Side-chain substitutions in a nanobody designed against a Clostridium protein

The target is a DUF3783 domain-containing protein from Clostridium.

Target sequence: MAINYQCILAYGLTQEELDKIQKRRLKVKEVTNENASMRIVDILCEESKENTYAELPVNEKALIFNGYNDKELRNAIKFIRTFIEGGVLAVVTEQSSKWTFKDLMEHLIEEREWYKAKGQLK

Starting nanobody, numbered sequentially along the chain: QLQLVESGGGLVQAGGSLRLSCTASGSAFNMGWFRQGPGKEREFVAYITSKDGSTYYADSVKGRFTISRDNAKNTLYLQMNSLKSEDTAVYYCAAFSLNVDLPNVWGKGTRVTVSS

Predicted starting complex, target first:
């Protein structure tokens, strides 16, 4: 179930990168190893949970967009890509909101690597 | 480029069943079904992942629809049972990415009309 407000769940950004996003007036919620095992919906609702720690890759970045329509999403991604390369970008959907942040991020990385390997084999 | 062709749509009475097929020209990581009803936005129906074949369904179809995949034939299926008038839509096969940087590939759609 998508939560009906705009924000970006962000992992692995530098403070400079976070500052640029906030200067554009885009709401950011940071995810760290401390809340990485929380479900996306619970992070968005700011639920207090126990056993929320999980290890995320240290050299990866993730930005997960909630509440953006297609036009807003394209504009936000275009802006973000002017200063952030790599990482994984996705939107929150009804289905993905039930995943933990870690599970979603791992899936996104696997997907990216699958397409990279497929392109390299051709 | 990957191409997807749906088939199996048609007119069916409420309570009936249809099986949609989608033939892909190659392999894809995630595949799924989306639908667009009259005057509505396209909505998620079901998808199946490459990793372990896990399936996910919209609440509106859970228990009535079953997604499956035959990797040897590059074919995706949607078994639709206990059809209702609100299931009337154009159904689209998709090879889609959760990564927004990766493009989705869509079929042309197949129309399903459920009459009362």
């Amino acid at each position: 179930m998508a939560i009906n407000y705009q924000c970006i769940l962000a992992y692995g950004l530098t403070q400079e990168e976070l500052d640029k996003i906030q200067k554009r007036r885009l709401k950011v919620k940071e995810v760290t190893n401390e809340n990485a095992s929380m479900r996306i919906v619970d992070i968005l609702c700011e639920e207090s949970k126990e056993n929320t720690y999980a290890e995320l890759p240290v050299n990866e970045k993730a930005l997960i967009f909630n509440g953006y329509n297609d036009k807003e999403l394209r504009n936000a991604i275009k802006f973000i890509r002017t200063f952030i390369e790599g990482g994984v970008l996705a939107v929150v959907t009804e289905q993905s909101s039930k995943w933990t942040f870690k599970d979603l991020m791992e899936h996104l990385i696997e997907e990216r690597e699958w397409y990279k390997a497929k392109g390299q084999l051709k | 480029q990957l191409q997807l062709v749906e088939s199996g749509g048609g007119l069916v009475q409420a309570g009936g069943s249809l099986r949609l097929s989608c033939t892909a020209s190659g392999s894809a990581f995630n595949m799924g079904w989306f639908r667009q009803g009259p005057g509505k936005e396209r909505e998620f129906v079901a998808y199946i992942t490459s990793k372990d074949g896990s399936t996910y369904y919209a609440d509106s179809v859970k228990g009535r629809f079953t997604i499956s995949r035959d990797n040897a034939k590059n074919t995706l299926y949607l078994q639709m049972n206990s059809l209702k008038s609100e299931d009337t839509a154009v159904y689209y096969c998709a090879a889609f990415s959760l990564n927004v940087d990766l493009p989705n590939v869509w079929g042309k759609g197949t129309r399903v009309t459920v009459s009362s």

Nothing here is measured in the laboratory: every structure and every effect on binding is a model's prediction.

The first mutant changes N to W at position 99, in the nanobody's CDR3 loop, and is expected to be a much weaker binder. In the starting design, N99 lies against target L108 and hydrogen bonds to its backbone and to E111. With tryptophan, no reliable binding arrangement emerges, perhaps because the rigid rings do not fit. The starting design remains the parent.

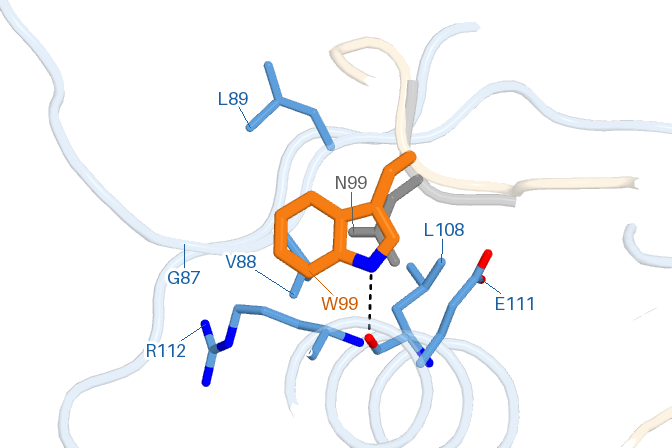
N to W at position 99, with the old side chain gray, the new one orange, and target residues including L108 and E111 blue. Here and below, any dashes link polar atoms that lie close in one sampled model; the discussion ignores those that don't recur across predictions.

Changing D to E at position 101, also in CDR3, improves predicted binding. Both acids form a salt bridge with target R81, but the longer glutamate may let the loop settle more comfortably. Binder V100 gains contact with target V91 and binder F29 with target H107, although a hydrogen bond to target K118 is lost. This mutant becomes the parent.

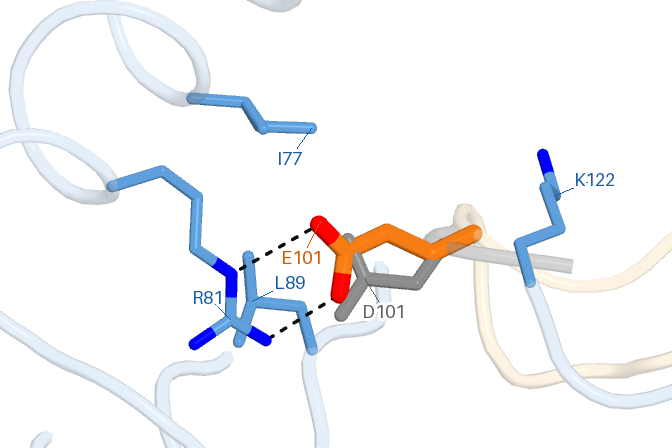
D to E at position 101, with target I77, R81 and L89.

The substitution of T to I at position 49, in CDR2, is expected to help. Threonine touches only target H107, whereas isoleucine also reaches target W99. A larger, nonpolar side chain probably suits this pair of aromatic rings, and I49 is carried forward.

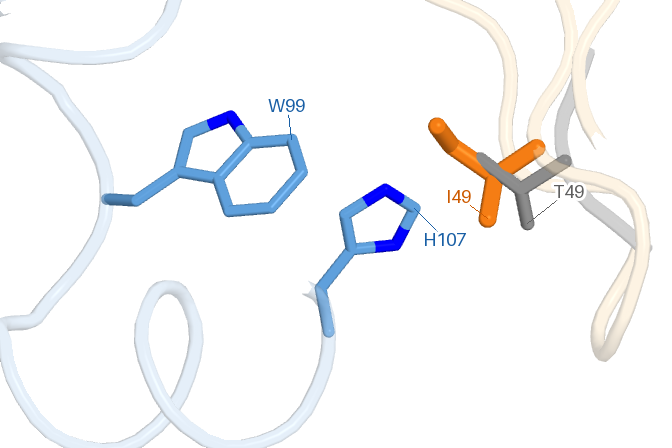
T to I at position 49, with target W99 and H107.

In CDR1, N to R at position 30 is strongly disfavored by the calculation. The parent's N30 hydrogen bonds to target H107 and E111. Arginine instead pairs with target D70 as the nanobody shifts, and binder F29 leaves target H107, E110 and E111. The new salt bridge appears to be poor compensation.

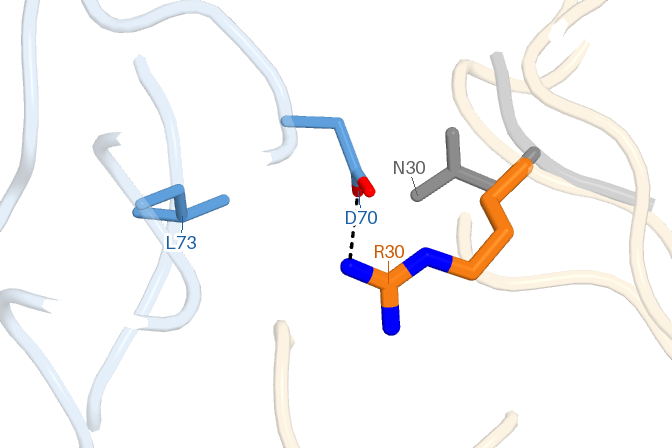
N to R at position 30, with target D70 and L73 and the parent overlaid on the new pose.

Changing N to L at position 30 greatly reduces predicted binding. Leucine is close to asparagine in size, but its side chain cannot hydrogen bond and finds no lasting partner. The nanobody shifts again, suggesting that the small amide helps set its position.

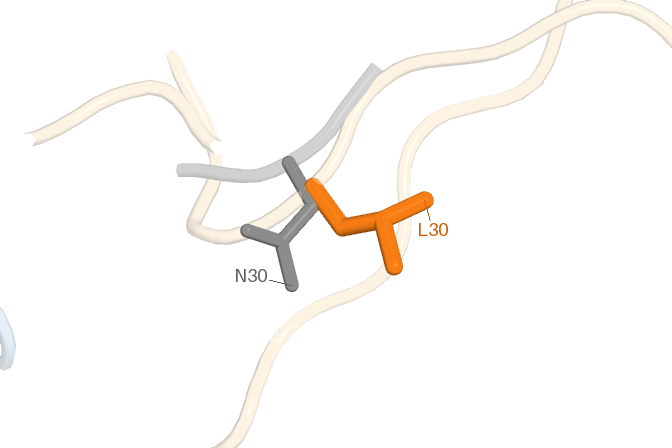
N to L at position 30, with the parent overlaid on the new pose.

The next mutant combines Y to F at position 47, beside CDR2, with S to G at position 97 and E to M at position 101 in CDR3. It is predicted to destabilize the complex severely. In the parent, these residues respectively touch target W99, hydrogen bond to target Y115 and pair with target R81. The mutant gives up two hydroxyls and a charge and cannot be placed reliably, but no single substitution can be blamed.

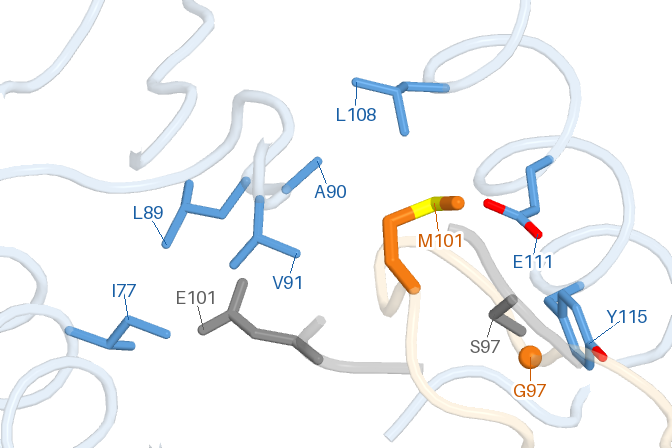
E to M at position 101 and S to G at position 97, overlaid on the parent's pose, with target I77, E111 and Y115.

With A to L at position 28, in CDR1, predicted binding is essentially unchanged. Alanine only grazes target W114, while leucine rests against E110, E111 and W114. However, binder F29 loses target H107 and E110, and binder N30 loses its bond to H107. Gains and losses seem to cancel, and the parent keeps alanine.

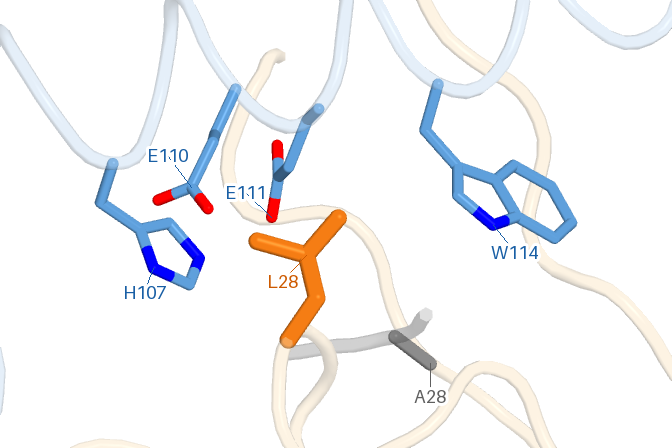
A to L at position 28, with target E110, E111 and W114 and the parent overlaid on the new pose.

In CDR3, V to M at position 100 is expected to hurt. Valine sits among target I77, L89 and A90, and its backbone hydrogen bonds to that of L89, in a strand. Methionine keeps all this and also touches target L73 and V91. The contacts do not explain the result, though ordering a long, flexible side chain may carry a cost.

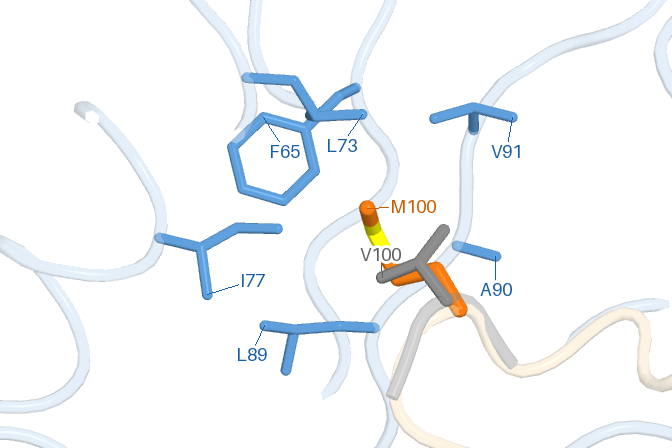
V to M at position 100, with target L73, I77, L89 and V91.

Combining K to T at position 51 in CDR2 with N to L at position 99 and L to I at position 102 in CDR3 leaves predicted binding about the same. T51 gives up a salt bridge with target E110 and hydrogen bonds to target H107. L99 nestles among target V88, L108, E111 and R112, while I102 keeps target Y115 but loses E111 and L121. These effects may offset one another, and the parent stays.

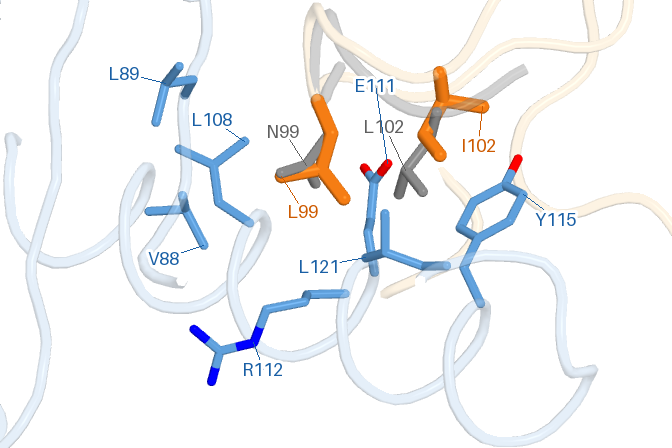
N to L at position 99 and L to I at position 102, with target V88, L108 and Y115.

The mutant with S to F at position 27, in CDR1, is expected to be a far weaker binder. Serine only brushes target W114 and K118, and phenylalanine only W114. So small a difference in contacts leaves the large penalty unexplained.

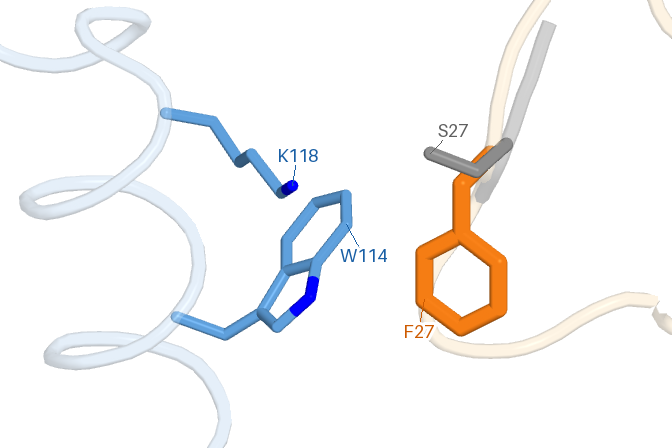
S to F at position 27, with target W114 and K118.

Together, S to W at position 97, N to L at position 99 and L to I at position 102 are favored by the calculation. Where serine hydrogen bonds to target Y115, tryptophan spreads across E111, W114 and Y115 on the target helix. L99 again lies against target V88, L108, E111 and R112, and I102 against Y115. The last two substitutions also appear in the neutral mutant with T51, so the difference may come from adding W97, keeping K51, or both. All three substitutions enter the parent.

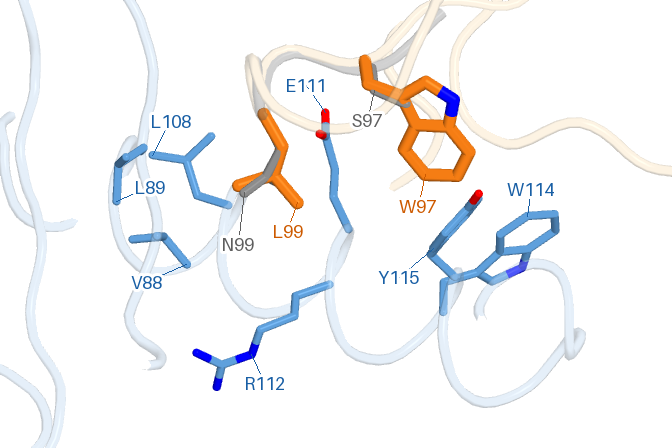
N to L at position 99 and S to W at position 97, with target V88, L108, W114 and Y115.

A mutant with F to Y at position 29, L to V at position 99 and E to D at position 101 has reduced predicted binding. Y29, in CDR1, hydrogen bonds to target E110 but loses H107. The shorter V99 no longer reaches target V88 or R112, and D101 keeps its bridge to target R81 but loses I77. Thinner packing at any of these sites could be responsible.

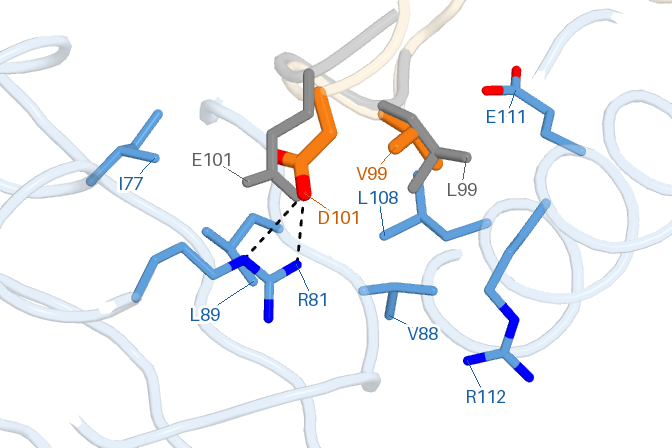
L to V at position 99 and E to D at position 101, with target I77, R81, V88 and R112.

Changing N to D at position 30, K to Y at position 51 and E to R at position 101 is expected to hurt badly. No dependable complex is modelled. In the parent's arrangement, D30 would face the acidic target E111, Y51 would forfeit a salt bridge with target E106, and R101 would face the basic target R81. Mismatched charges are a plausible cause, though the three effects cannot be separated.

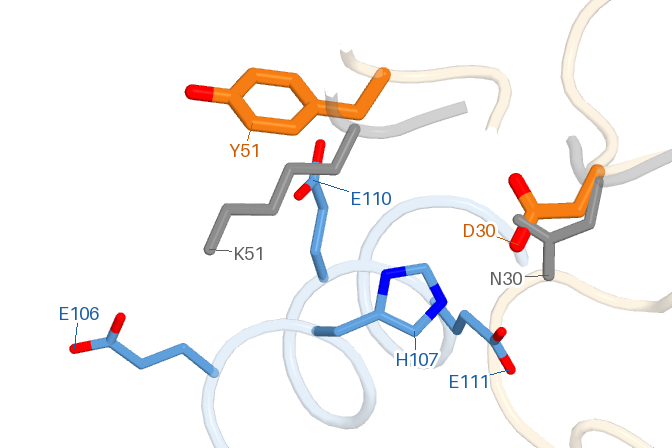
K to Y at position 51 and N to D at position 30, overlaid on the parent's pose, with target E106 and E111.

On its own, F to I at position 29 is predicted to destabilize the complex. Isoleucine retains target E110, E111 and W114 but, like tyrosine, loses H107. A flat, wholly nonpolar ring seems to span this helix face best.

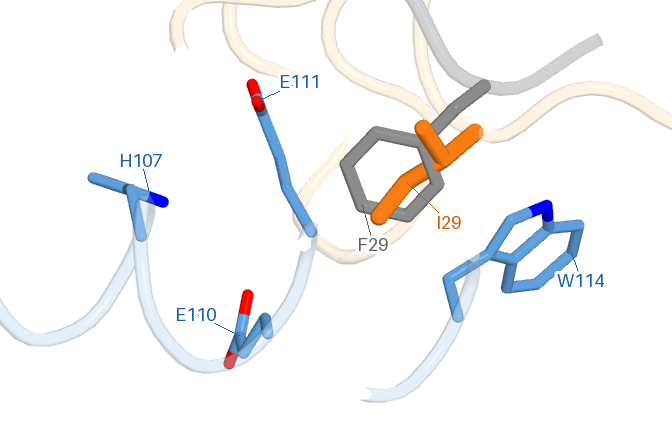
F to I at position 29, with target H107, E110, E111 and W114.

The single substitution K to T at position 51 is disfavored by the calculation. Lysine's salt bridge with target E106 disappears, and threonine scarcely reaches target E110. Binder I49 also loses contact with target W99, and binder Y56 its hydrogen bond to that residue. A long, positive side chain probably suits this acidic patch.

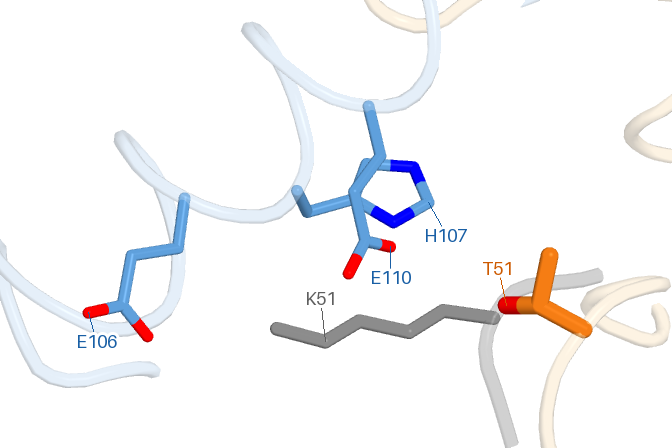
K to T at position 51, with target E106, H107 and E110.

Changing V to P at position 100 sharply reduces predicted binding. Proline has no backbone NH to donate, which likely explains the loss of the main-chain hydrogen bond with target L89. Contacts with target A90 and V91 vanish too.

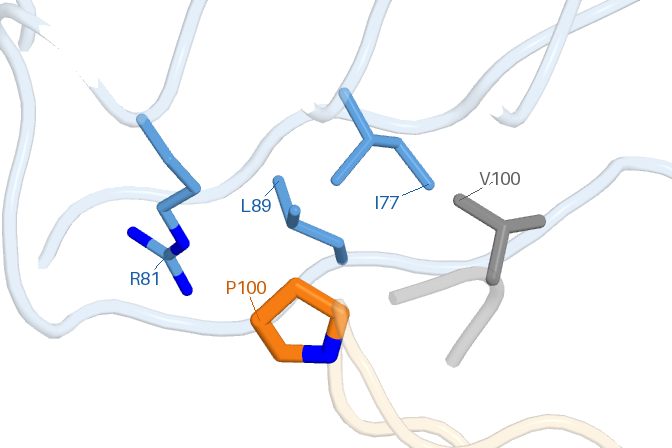
V to P at position 100, with target I77, R81 and L89 and the parent overlaid on the new pose.

The mutant carrying N to S at position 30, Y to I at position 47 and I to W at position 102 is expected to be a much weaker binder. S30 loses the hydrogen bond to target E111, and I47 the contact with target Q95. W102 touches target E111 and R112 as well as Y115, but whether its bulk softens the loss or adds to it is unclear.

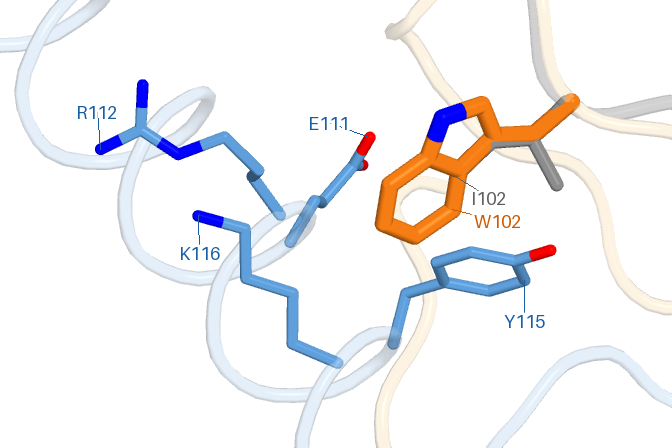
I to W at position 102, with target E111, R112 and Y115.

Combining I to T at position 49, W to S at position 97 and L to R at position 99 is expected to hurt. T49 loses target W99, S97 exchanges broad packing for a hydrogen bond to target E111, and R99 loses target V88 and its backbone bond to E111. Reduced nonpolar contact is a likely shared cause.

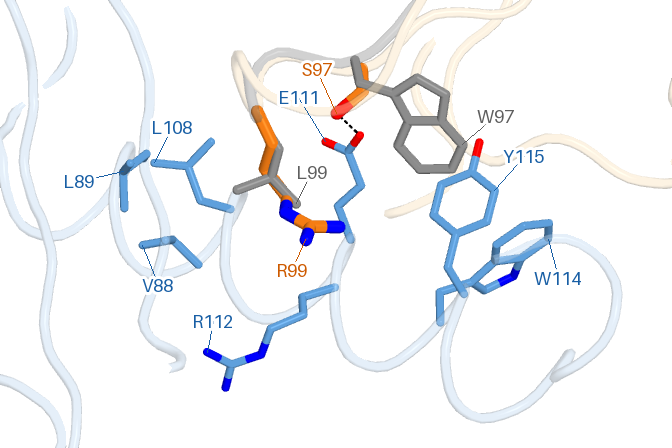
L to R at position 99 and W to S at position 97, with target V88, E111, W114 and Y115.

The best design is therefore the parent carrying I49, W97, L99, E101 and I102, which is confidently modelled and expected to be a far stronger binder than the starting nanobody.

Final sequence: QLQLVESGGGLVQAGGSLRLSCTASGSAFNMGWFRQGPGKEREFVAYIISKDGSTYYADSVKGRFTISRDNAKNTLYLQMNSLKSEDTAVYYCAAFWLLVEIPNVWGKGTRVTVSS

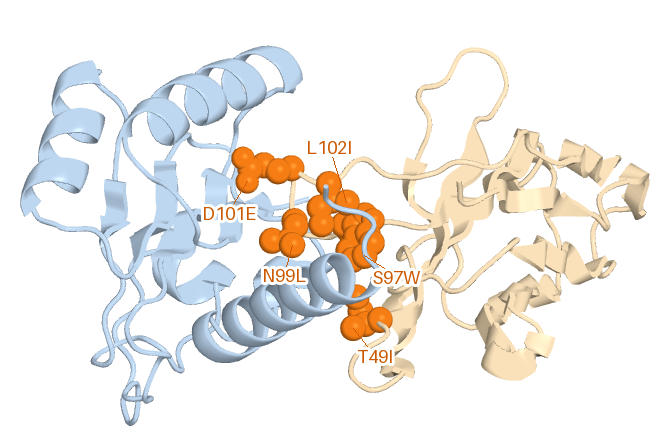
The final complex, with the target pale blue, the nanobody pale orange and the substituted side chains as orange spheres.

The predictions favor a binder that covers the target helix from H107 to Y115 with aromatic side chains at binder positions 29 and 97 and aliphatic ones at 49, 98, 99 and 102, although the gains at 97, 99 and 102 are seen only in combination. They also favor a compact valine at 100, its backbone free to bond with target L89. The preferred polar residues are asparagine at 30 for target E111, lysine at 51 for the acidic patch at target E106 and E110, and glutamate at 101 for target R81. They argue against replacing N30, placing like charges face to face, and using phenylalanine at 27, tryptophan at 99, or methionine or proline at 100.